# Which binder side chains suit the helical face of a YdhG-like domain?

The surface in question is mostly helical. Greasy residues alternate with positively charged ones along it, and a neighbouring loop adds prolines and an acid. It belongs to the YdhG-like domain-containing protein from Lishizhenia, and the binder is a nanobody that reaches it mainly through its CDR loops. Every shift in binding described here is a computed prediction, not a measurement, and the structures are computed models too.

Target sequence: MEEISHIYLKQDEPLQSCWLALRTIIRKQDSLITECVKYGSPCFLYRDKILCYLWKDKKSNQPYILFSDGNSLHHPALDFKGRKKMKSMEIDPLQDIPIALVKEVLDEAIKVKNEKLSK

Starting nanobody: QVQLVESGGGLVQPGGSLRLSCAASGSIYSIALMGWYRQAPGKQRELVAHILDESDTLYADSVKGRFTISRDNAKNTVYLQMNSLKPEDTAVYYCNEWGFRGGYISGRSPGRYGSWGQGTQVTVSS

The two are predicted to dock like this:
């Protein structure tokens, strides 16, 4: 709790508000989602497996959500961006967050996790 | 469409305690987040604490270990228990909510969006 709050509150605006809003969206999506810190960034777990992270581009400070099951996720809002295993969803911190779109991606990611865990 | 009413502020000596309450009414089923902000004279409004459900909380570093936020969803009320109060805690404390009404949340500061109460003054002085 102390380390998690620090990671959010040390960010400059508009990133701080954007990350806090995304945190709310992710945490409310499913009661089995928990949160920890990994690599100095917010990390969200579903049933104790990594679901996604909140990240930022170092140069532009642009926020994005980074999903761990990139090879199994096919939502058009996600892109590898040159990565091998993870896909990202870019978020414009100066515009309203597309909540319905974010929730669609989270639903797919949760479904993928459930399928992998049931096998 | 959400109305917020704060109470519990007042004058207290250093080391003292106060409990703030914020009751929500109106379109309350759309509320996702409730929280407390404060604004001291000449300073910007800052987040003090926020709470998702009854146990998912986040605190500013300056209040950790001294303040406790809690939420009673049956009463649509959020509380801020403030212990070990210091003169630097002197401010107007504002209750805030925001949620998924209309399906958007601005990437701007949460303190500028959602519904706000009128504020309650907390003064800590010897």
């Amino acid at each position: 709790m102390e380390e998690i709050s620090h990671i959010y509150l040390k960010q400059d605006e508009p990133l701080q508000s954007c990350w806090l809003a995304l945190r709310t969206i992710i945490r409310k999506q499913d009661s089995l989602i928990t949160e920890c810190v990994k690599y100095g960034s917010p990390c969200f777990l579903y049933r104790d497996k990594i679901l996604c992270y909140l990240w930022k581009d170092k140069k532009s400070n642009q926020p994005y959500i980074l999903f761990s099951d990139g090879n199994s996720l096919h939502h058009p809002a996600l892109d590898f961006k040159g990565r091998k295993k993870m896909k990202s969803m870019e978020i414009d911190p100066l515009q309203d967050i597309p909540i319905a779109l974010v929730k669609e991606v989270l639903d797919e990611a949760i479904k993928v996790k459930n399928e992998k865990l049931s096998k | 469409q959400v109305q917020l009413v704060e109470s519990g502020g007042g004058l207290v000596q250093p080391g003292g305690s106060l409990r703030l309450s914020c009751a929500a009414s109106g379109s309350i089923y759309s509320i996702a987040l409730m929280g407390w902000y404060r604004q001291a004279p000449g300073k910007q409004r800052e987040l003090v604490a926020h709470i998702l459900d009854e146990s998912d909380t986040l605190y500013a570093d300056s209040v950790k270990g001294r303040f406790t936020i809690s939420r009673d969803n049956a009463k649509n009320t959020v509380y801020l228990q403030m212990n070990s109060l210091k003169p630097e805690d002197t401010a107007v404390y504002y209750c805030n909510e925001w949620g998924f009404r209309g399906g958007y949340i601005s990437g701007r500061s949460p303190g500028r969006y959602g519904s706000w109460g009128q504020g309650t003054q907390v003064t800590v002085s010897s």

Numbers run sequentially along each chain as shown, not by an antibody numbering scheme. On the target, the helices supply L9, S17, L20, A21, T24, I25 and I99, along with the basic residues R23, R27 and K28. The loops supply E13 and the stretch from P93 to P98, which includes D96. The starting nanobody has no trustworthy modelled placement on this surface, so the early trials can be judged by outcome but hardly by contacts. Each trial edits the incumbent, meaning the best design so far.

## Trial 1: L58Y/G107A

This pair gives the binder's CDR2 a larger, more polar side chain at 58 and its CDR3 an extra methyl group at 107. The model doesn't place L58 or G107 reliably, so their original contacts are unknown.

Predicted binding is reduced, and the starting design remains the incumbent. Y58 and A107 are no better placed, so the contacts offer no explanation, and the two swaps can't be separated.

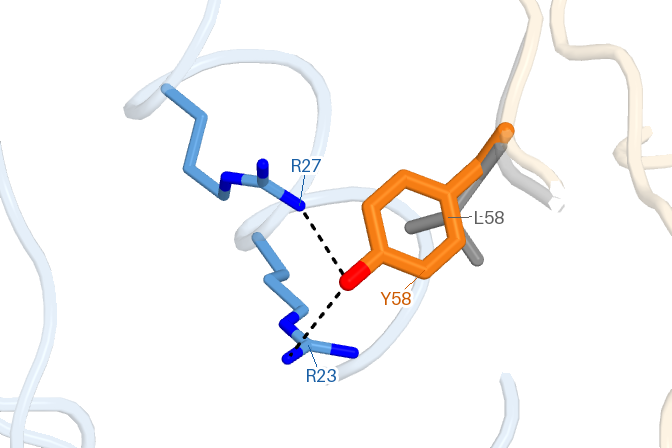
Close-up of L58Y, with the old binder laid onto the new pose: the old side chain is gray, the new one orange, and target residues R23 and R27 blue. Here and below, any dashes link polar atoms that lie close in one sampled model; the text counts only contacts that most of the models share.

## Trial 2: D56S/P110A

D56 is an acid in the binder's CDR2, and P110 is a stiff residue late in CDR3. The first swap removes a negative charge and the second removes a proline ring. Neither original residue has a dependable position.

The double variant underperforms in silico, so the incumbent stays. The new residues are just as poorly defined. Losing an acid could matter against a surface this rich in arginine and lysine, but P110A may contribute as well.

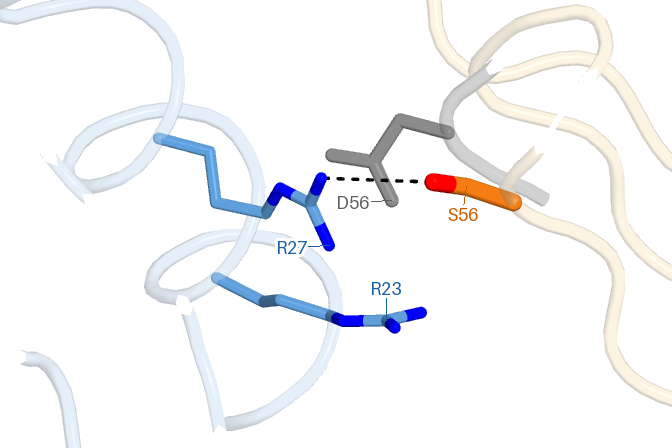
Close-up of D56S, with target residues R23 and R27.

## Trial 3: I105H

I105 sits in the middle of the binder's CDR3. The swap replaces a greasy, branched side chain with a polar ring. What I105 touches can't yet be read from the model.

The change is predicted to be harmful, and the incumbent is kept. H105 has no reliable placement either. A plausible reason is that this position prefers a greasy side chain to a polar one.

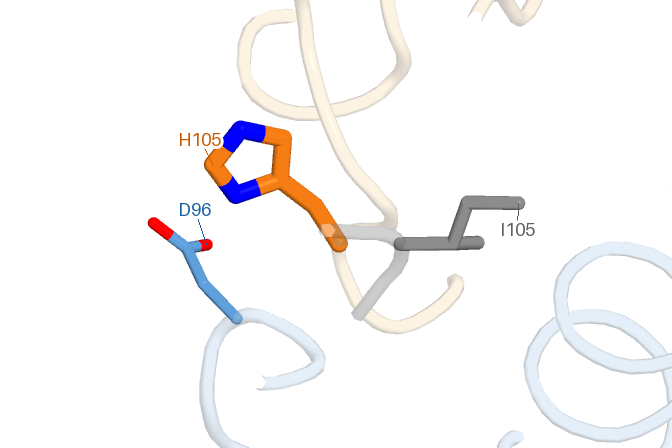
Close-up of I105H, with the old binder laid onto the new pose and target residue D96 drawn.

## Trial 4: L58I/G107W

Positions 58 and 107 come up again. This time the CDR2 residue stays greasy and merely changes shape, while the CDR3 glycine becomes a bulky tryptophan. The original contacts are still undefined.

Predicted binding is unchanged, so the incumbent carries on. I58 and W107 also lack a dependable pose. L58I is a mild change, which may be part of why the pair is tolerated, but the model can't show whether one swap offsets the other.

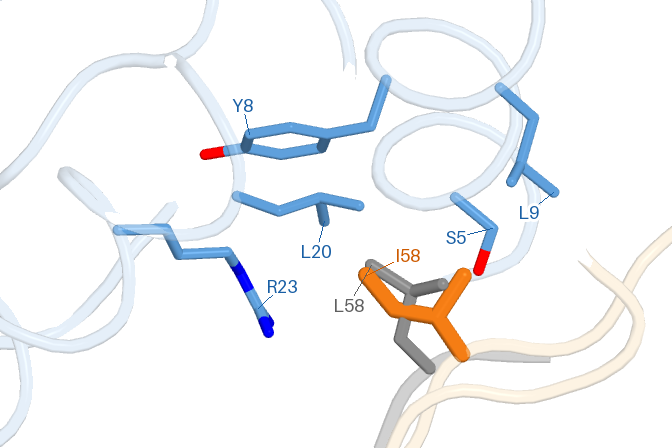
Close-up of L58I, with target residues S5, Y8, L9, L20 and R23.

## Trial 5: L33F

L33 lies in the binder's CDR1. The swap keeps the position greasy but makes it larger and aromatic. As before, the old residue has no trustworthy contacts.

L33F outperforms the incumbent in silico and replaces it. F33 makes only slight contact with the target's T24. The bigger ring may offer more surface to the helix, though so thin a contact hardly accounts for the gain.

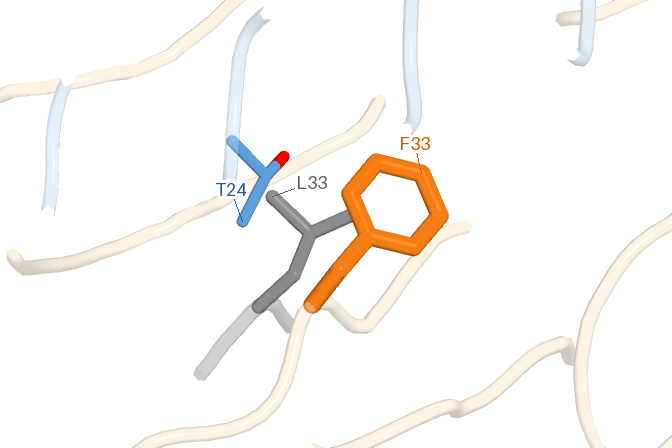
Close-up of L33F, with target residue T24.

## Trial 6: I105F

In the current incumbent, I105 can be read more clearly. Its side chain rests against the target's I25 and I99, and its backbone hydrogen-bonds with the backbone of I97. The swap keeps the position greasy but introduces a larger, flat ring.

Predicted binding is reduced, and the incumbent with F33 stays. F105 has no confident placement. Since histidine also does worse here, greasiness alone doesn't seem to be enough, and the bigger ring may simply fit less well beside the two isoleucines.

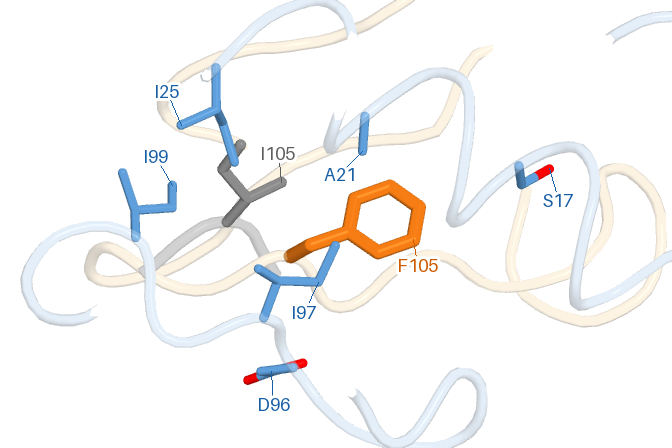
Close-up of I105F, with target residues S17, A21, I25, D96, I97 and I99.

## Trial 7: S109Y

S109 is a small polar residue late in the binder's CDR3, with no lasting contact to the target. Tyrosine adds a large aromatic side chain that could reach further.

The swap is predicted to be harmless, neither better nor worse than the incumbent, and isn't carried forward. Y109 finds no stable contact of its own. Nearby, the binder's P110 settles against the target's E13, while the side chain of Y113 loses its hydrogen bond to the backbone of P93. That gain and loss may roughly cancel.

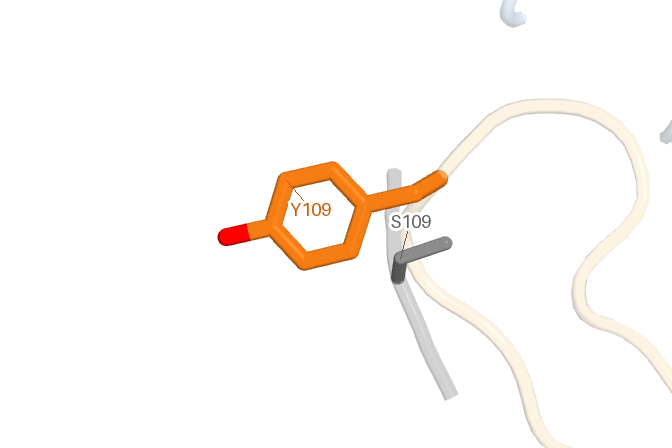
Close-up of S109Y, with no target residue near enough to be drawn.

## Trial 8: Y113R

Y113 sits near the end of the binder's CDR3 and looks well used. It lies against S17, C18, A21 and I97 of the target, and its side chain hydrogen-bonds to the backbone of P93. Arginine would trade the aromatic ring for a long, positively charged chain.

Predicted binding is improved, and Y113R joins L33F in the new incumbent. Yet R113 holds no lasting contact. The whole pose shifts instead: F33 now rests on L20 and A21, Y37 hydrogen-bonds to E13, and the binder's D61 is no longer close to the like-charged E3. W98 loses its contact with T24, and the backbone bond between G103 and A100 goes too. Easing the repulsion at E3 may help, but the contacts don't fully explain the gain.

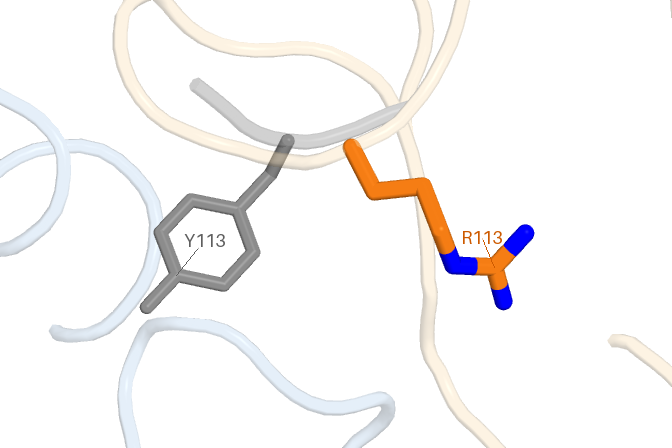
Close-up of Y113R, with the old binder laid onto the new pose and no target residue near enough to be drawn.

## Trial 9: G103S

G103, in the binder's CDR3, has no side chain. It meets the target through its backbone, which hydrogen-bonds with the backbone of I99. Serine adds a small polar group at that point of close approach.

The swap is predicted to be strongly harmful, so the incumbent holds. S103 has no dependable pose. Even a small side chain may crowd the loop or limit the flexibility that glycine allows.

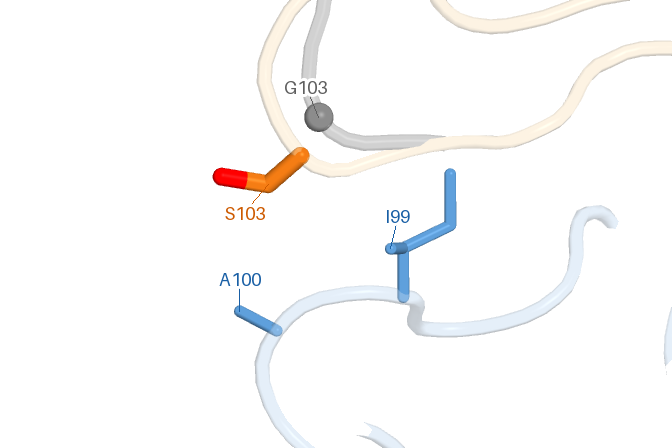
Close-up of G103S, with target residues I99 and A100.

## Trial 10: T57S/R112Y

T57, in CDR2, only grazes the target's S5. R112, in CDR3, does much more: its side chain hydrogen-bonds to the backbone of P93 and Q95, lies against L94 and forms a salt bridge with D96. The swaps trim a methyl group from the first and replace the charge of the second with an aromatic ring.

The pair underperforms in silico, and the incumbent is retained. Neither S57 nor Y112 keeps a stable contact. The pose shifts, F33 moves onto T24, and contacts made by Y37, L58 and F100 disappear. Losing the positive charge opposite D96 is a likely cause, though T57S isn't tested alone.

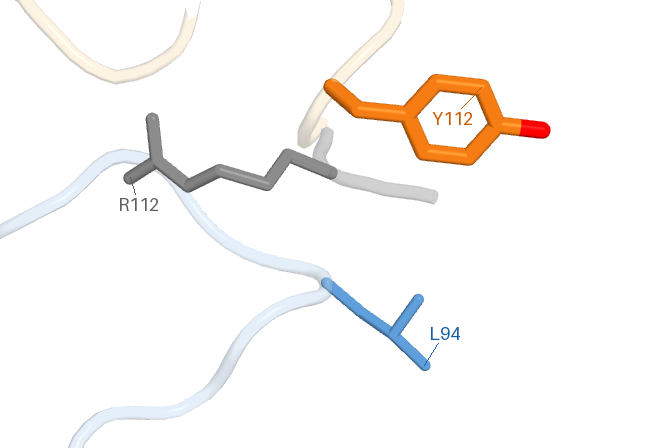
Close-up of R112Y, with the old binder laid onto the new pose and target residue L94 drawn.

## Trial 11: S106T/S109Y

S106 lies against the target's D96, and S109 lightly touches E13, P14 and S17. Both are in the binder's CDR3. Threonine adds a methyl group at 106, while tyrosine returns at 109, now in a different incumbent.

Predicted binding is greatly reduced, and the incumbent stays. T106 keeps its place on D96, and Y109 even gains contact with P14 and L94. Elsewhere, F33 leaves L20 and A21 for T24, and Y37 loses its bond to E13. The added bulk may push the binder out of its better arrangement. S109Y alone is neutral in the earlier incumbent, but that doesn't settle which swap is to blame here.

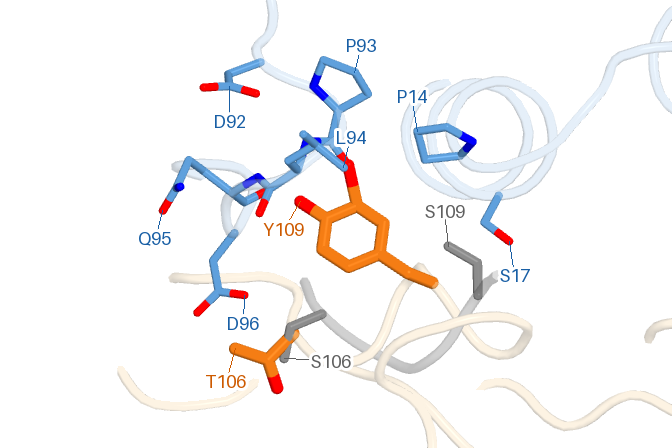
Close-up of S109Y and S106T, with target residues P14, S17, D92, P93, L94, Q95 and D96.

## Trial 12: Y104L/G111L

Y104, in CDR3, lies across D96, I97 and P98 of the target. G111, further along the same loop, has only a faint contact with L94. Both become leucine, so one position loses its aromatic ring and the other gains a greasy side chain.

The double variant is predicted to be far worse than the incumbent, which remains in place. Neither leucine has a reliable pose. Loss of the broad ring at 104 may matter, but added bulk at 111 could be equally important.

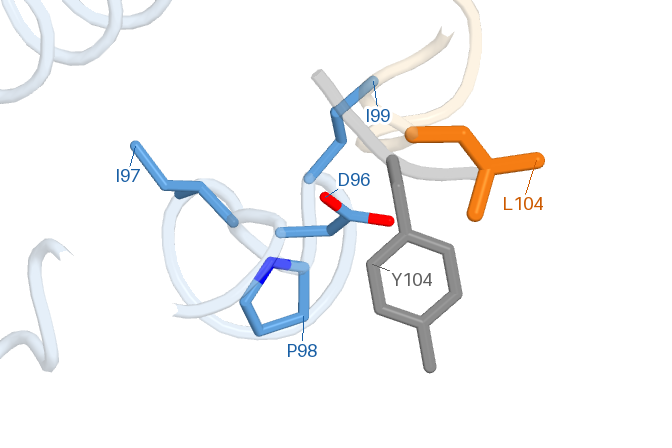
Close-up of Y104L, with the variant laid onto the earlier design's pose and target residues D96, I97, P98 and I99 drawn.

## Trial 13: G107I

G107 makes no lasting contact with the target. Isoleucine gives this CDR3 position a branched, greasy side chain that could reach the helical surface.

The swap is predicted to be harmful, and the incumbent is unchanged. I107 does gain contact with A21 and I97. In exchange, Y37 loses its bond to E13, F100 leaves K28, and L58 moves from L20 to R23. The new side chain may win its own contact by disturbing its neighbours.

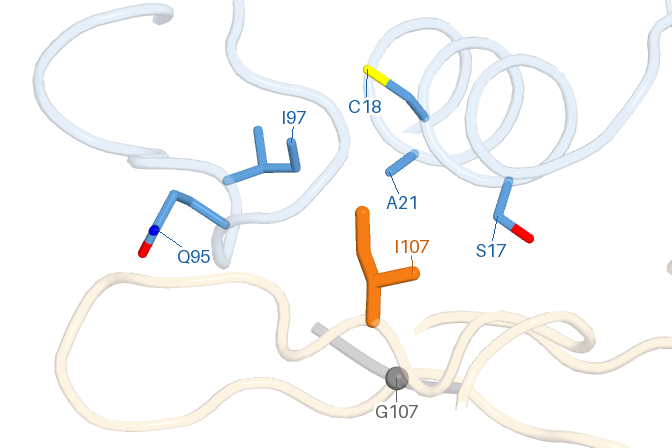
Close-up of G107I, with target residues S17, C18, A21, Q95 and I97.

## Trial 14: A32L/L52T

A32, in CDR1, just touches the target's T24. L52, in CDR2, has light contacts with L20, R23, T24 and R27. The swaps enlarge the greasy side chain at 32 and put a smaller, more polar one at 52.

Predicted binding is improved, and both swaps enter the incumbent alongside L33F and Y113R. L32 now rests against T24 and K28, while T52 only grazes T24. E54 forms a salt bridge with K28, S106 hydrogen-bonds to D96, and S109 bonds to S17. The costs are Y37's bond to E13, L47's contact with L9 and D56's salt bridge with R23. Better greasy contact at 32 and a new charge pair at K28 may explain the gain, but the two swaps aren't separated.

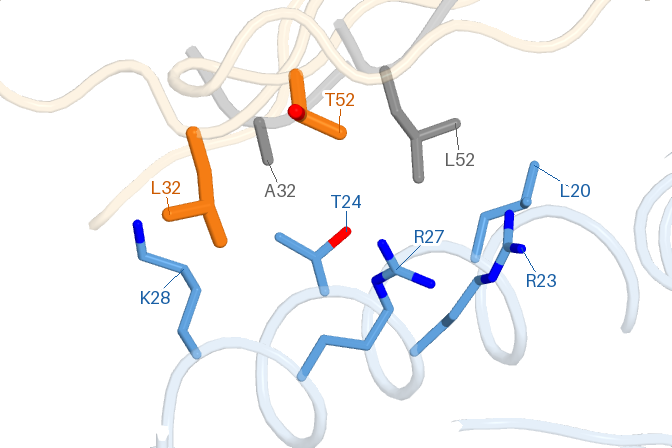
Close-up of A32L and L52T, with target residues L20, R23, T24, R27 and K28.

## Trial 15: D56E/Y104F

D56 forms a salt bridge with the target's R27, and Y104 lies on D96, I97 and P98. These swaps are conservative: glutamate keeps the negative charge, and phenylalanine keeps the ring but drops the hydroxyl.

Predicted binding is unchanged, so the incumbent stays as it is. E56 still pairs with R27, and F104 covers the same three residues. Keeping the charge and the aromatic ring probably accounts for the tolerance.

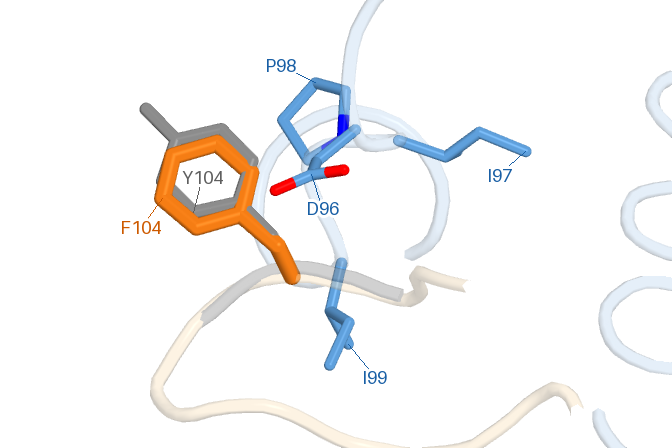
Close-up of Y104F, with target residues D96, I97, P98 and I99.

## Trial 16: G107I

The same isoleucine swap is now tried in the newer incumbent, where G107 again has no stable contact of its own.

This time it is predicted to be strongly harmful, and the incumbent survives. I107 touches I97, and G103 gains a backbone hydrogen bond with the backbone of A100, but S106 no longer rests on D96. As before, a greasy contact at 107 doesn't seem to repay the disturbance around it.

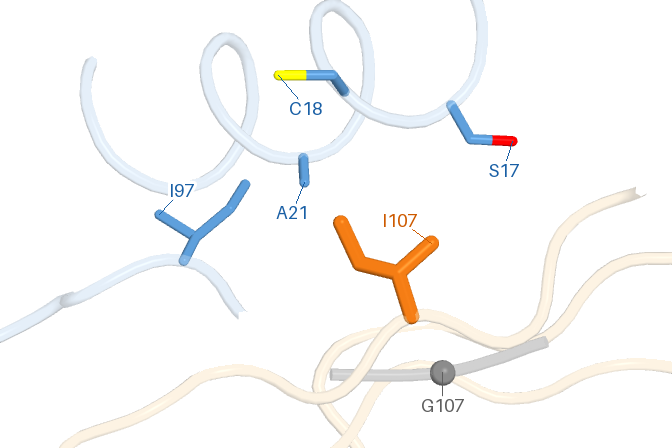
Close-up of G107I, with target residues S17, C18, A21 and I97.

## The overall best design

The best design carries L33F, Y113R, A32L and L52T. Its predicted binding is far better than that of the starting nanobody, and its modelled interface is moderately confident.

Final nanobody: QVQLVESGGGLVQPGGSLRLSCAASGSIYSILFMGWYRQAPGKQRELVAHITDESDTLYADSVKGRFTISRDNAKNTVYLQMNSLKPEDTAVYYCNEWGFRGGYISGRSPGRRGSWGQGTQVTVSS

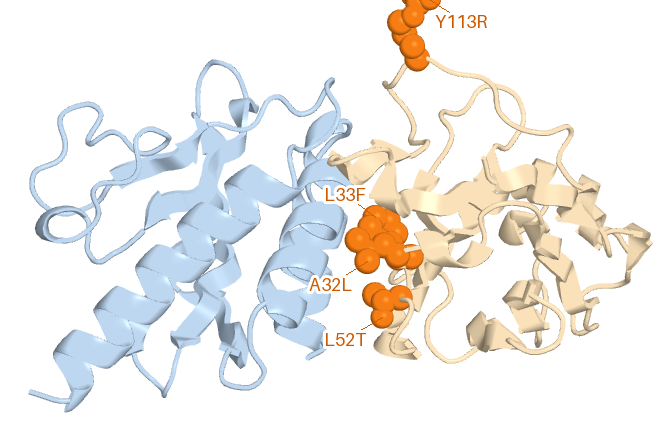
The whole final complex, with the target pale blue, the binder pale orange and the side chains that differ from the start shown as orange spheres.

## What this target wants from a binder

For the helical face, the predictions favor greasy side chains from CDR1. Phenylalanine at 33 is the clearest case, since it is tested alone and ends up on L20 and A21. Leucine at 32, against T24 and K28, looks useful too, but it is tested only together with L52T.

Around the basic residues, the predictions favor acids in CDR2. In the final model, D53 and E54 pair with K28, and D56 pairs with R27. Aspartate and glutamate at 56 appear interchangeable, while serine does worse in a pair that also alters P110.

CDR3 carries much of the rest. Isoleucine at 105 fits beside I25 and I99 better than either histidine or phenylalanine. An aromatic ring at 104 suits D96, I97 and P98, and the hydroxyl seems dispensable. Arginine at 112 answers D96 with a positive charge. Arginine at 113 helps as well, for reasons the contacts leave unclear.

The predictions advise against a side chain at 103, where glycine's backbone meets the target, although only serine is tried. They also disfavor isoleucine at 107 in both incumbents where it is tested. Tryptophan there, paired with L58I, is neutral, so bulk alone isn't a firm rule. More broadly, a new contact isn't worth much if it dislodges the ones already holding the interface together.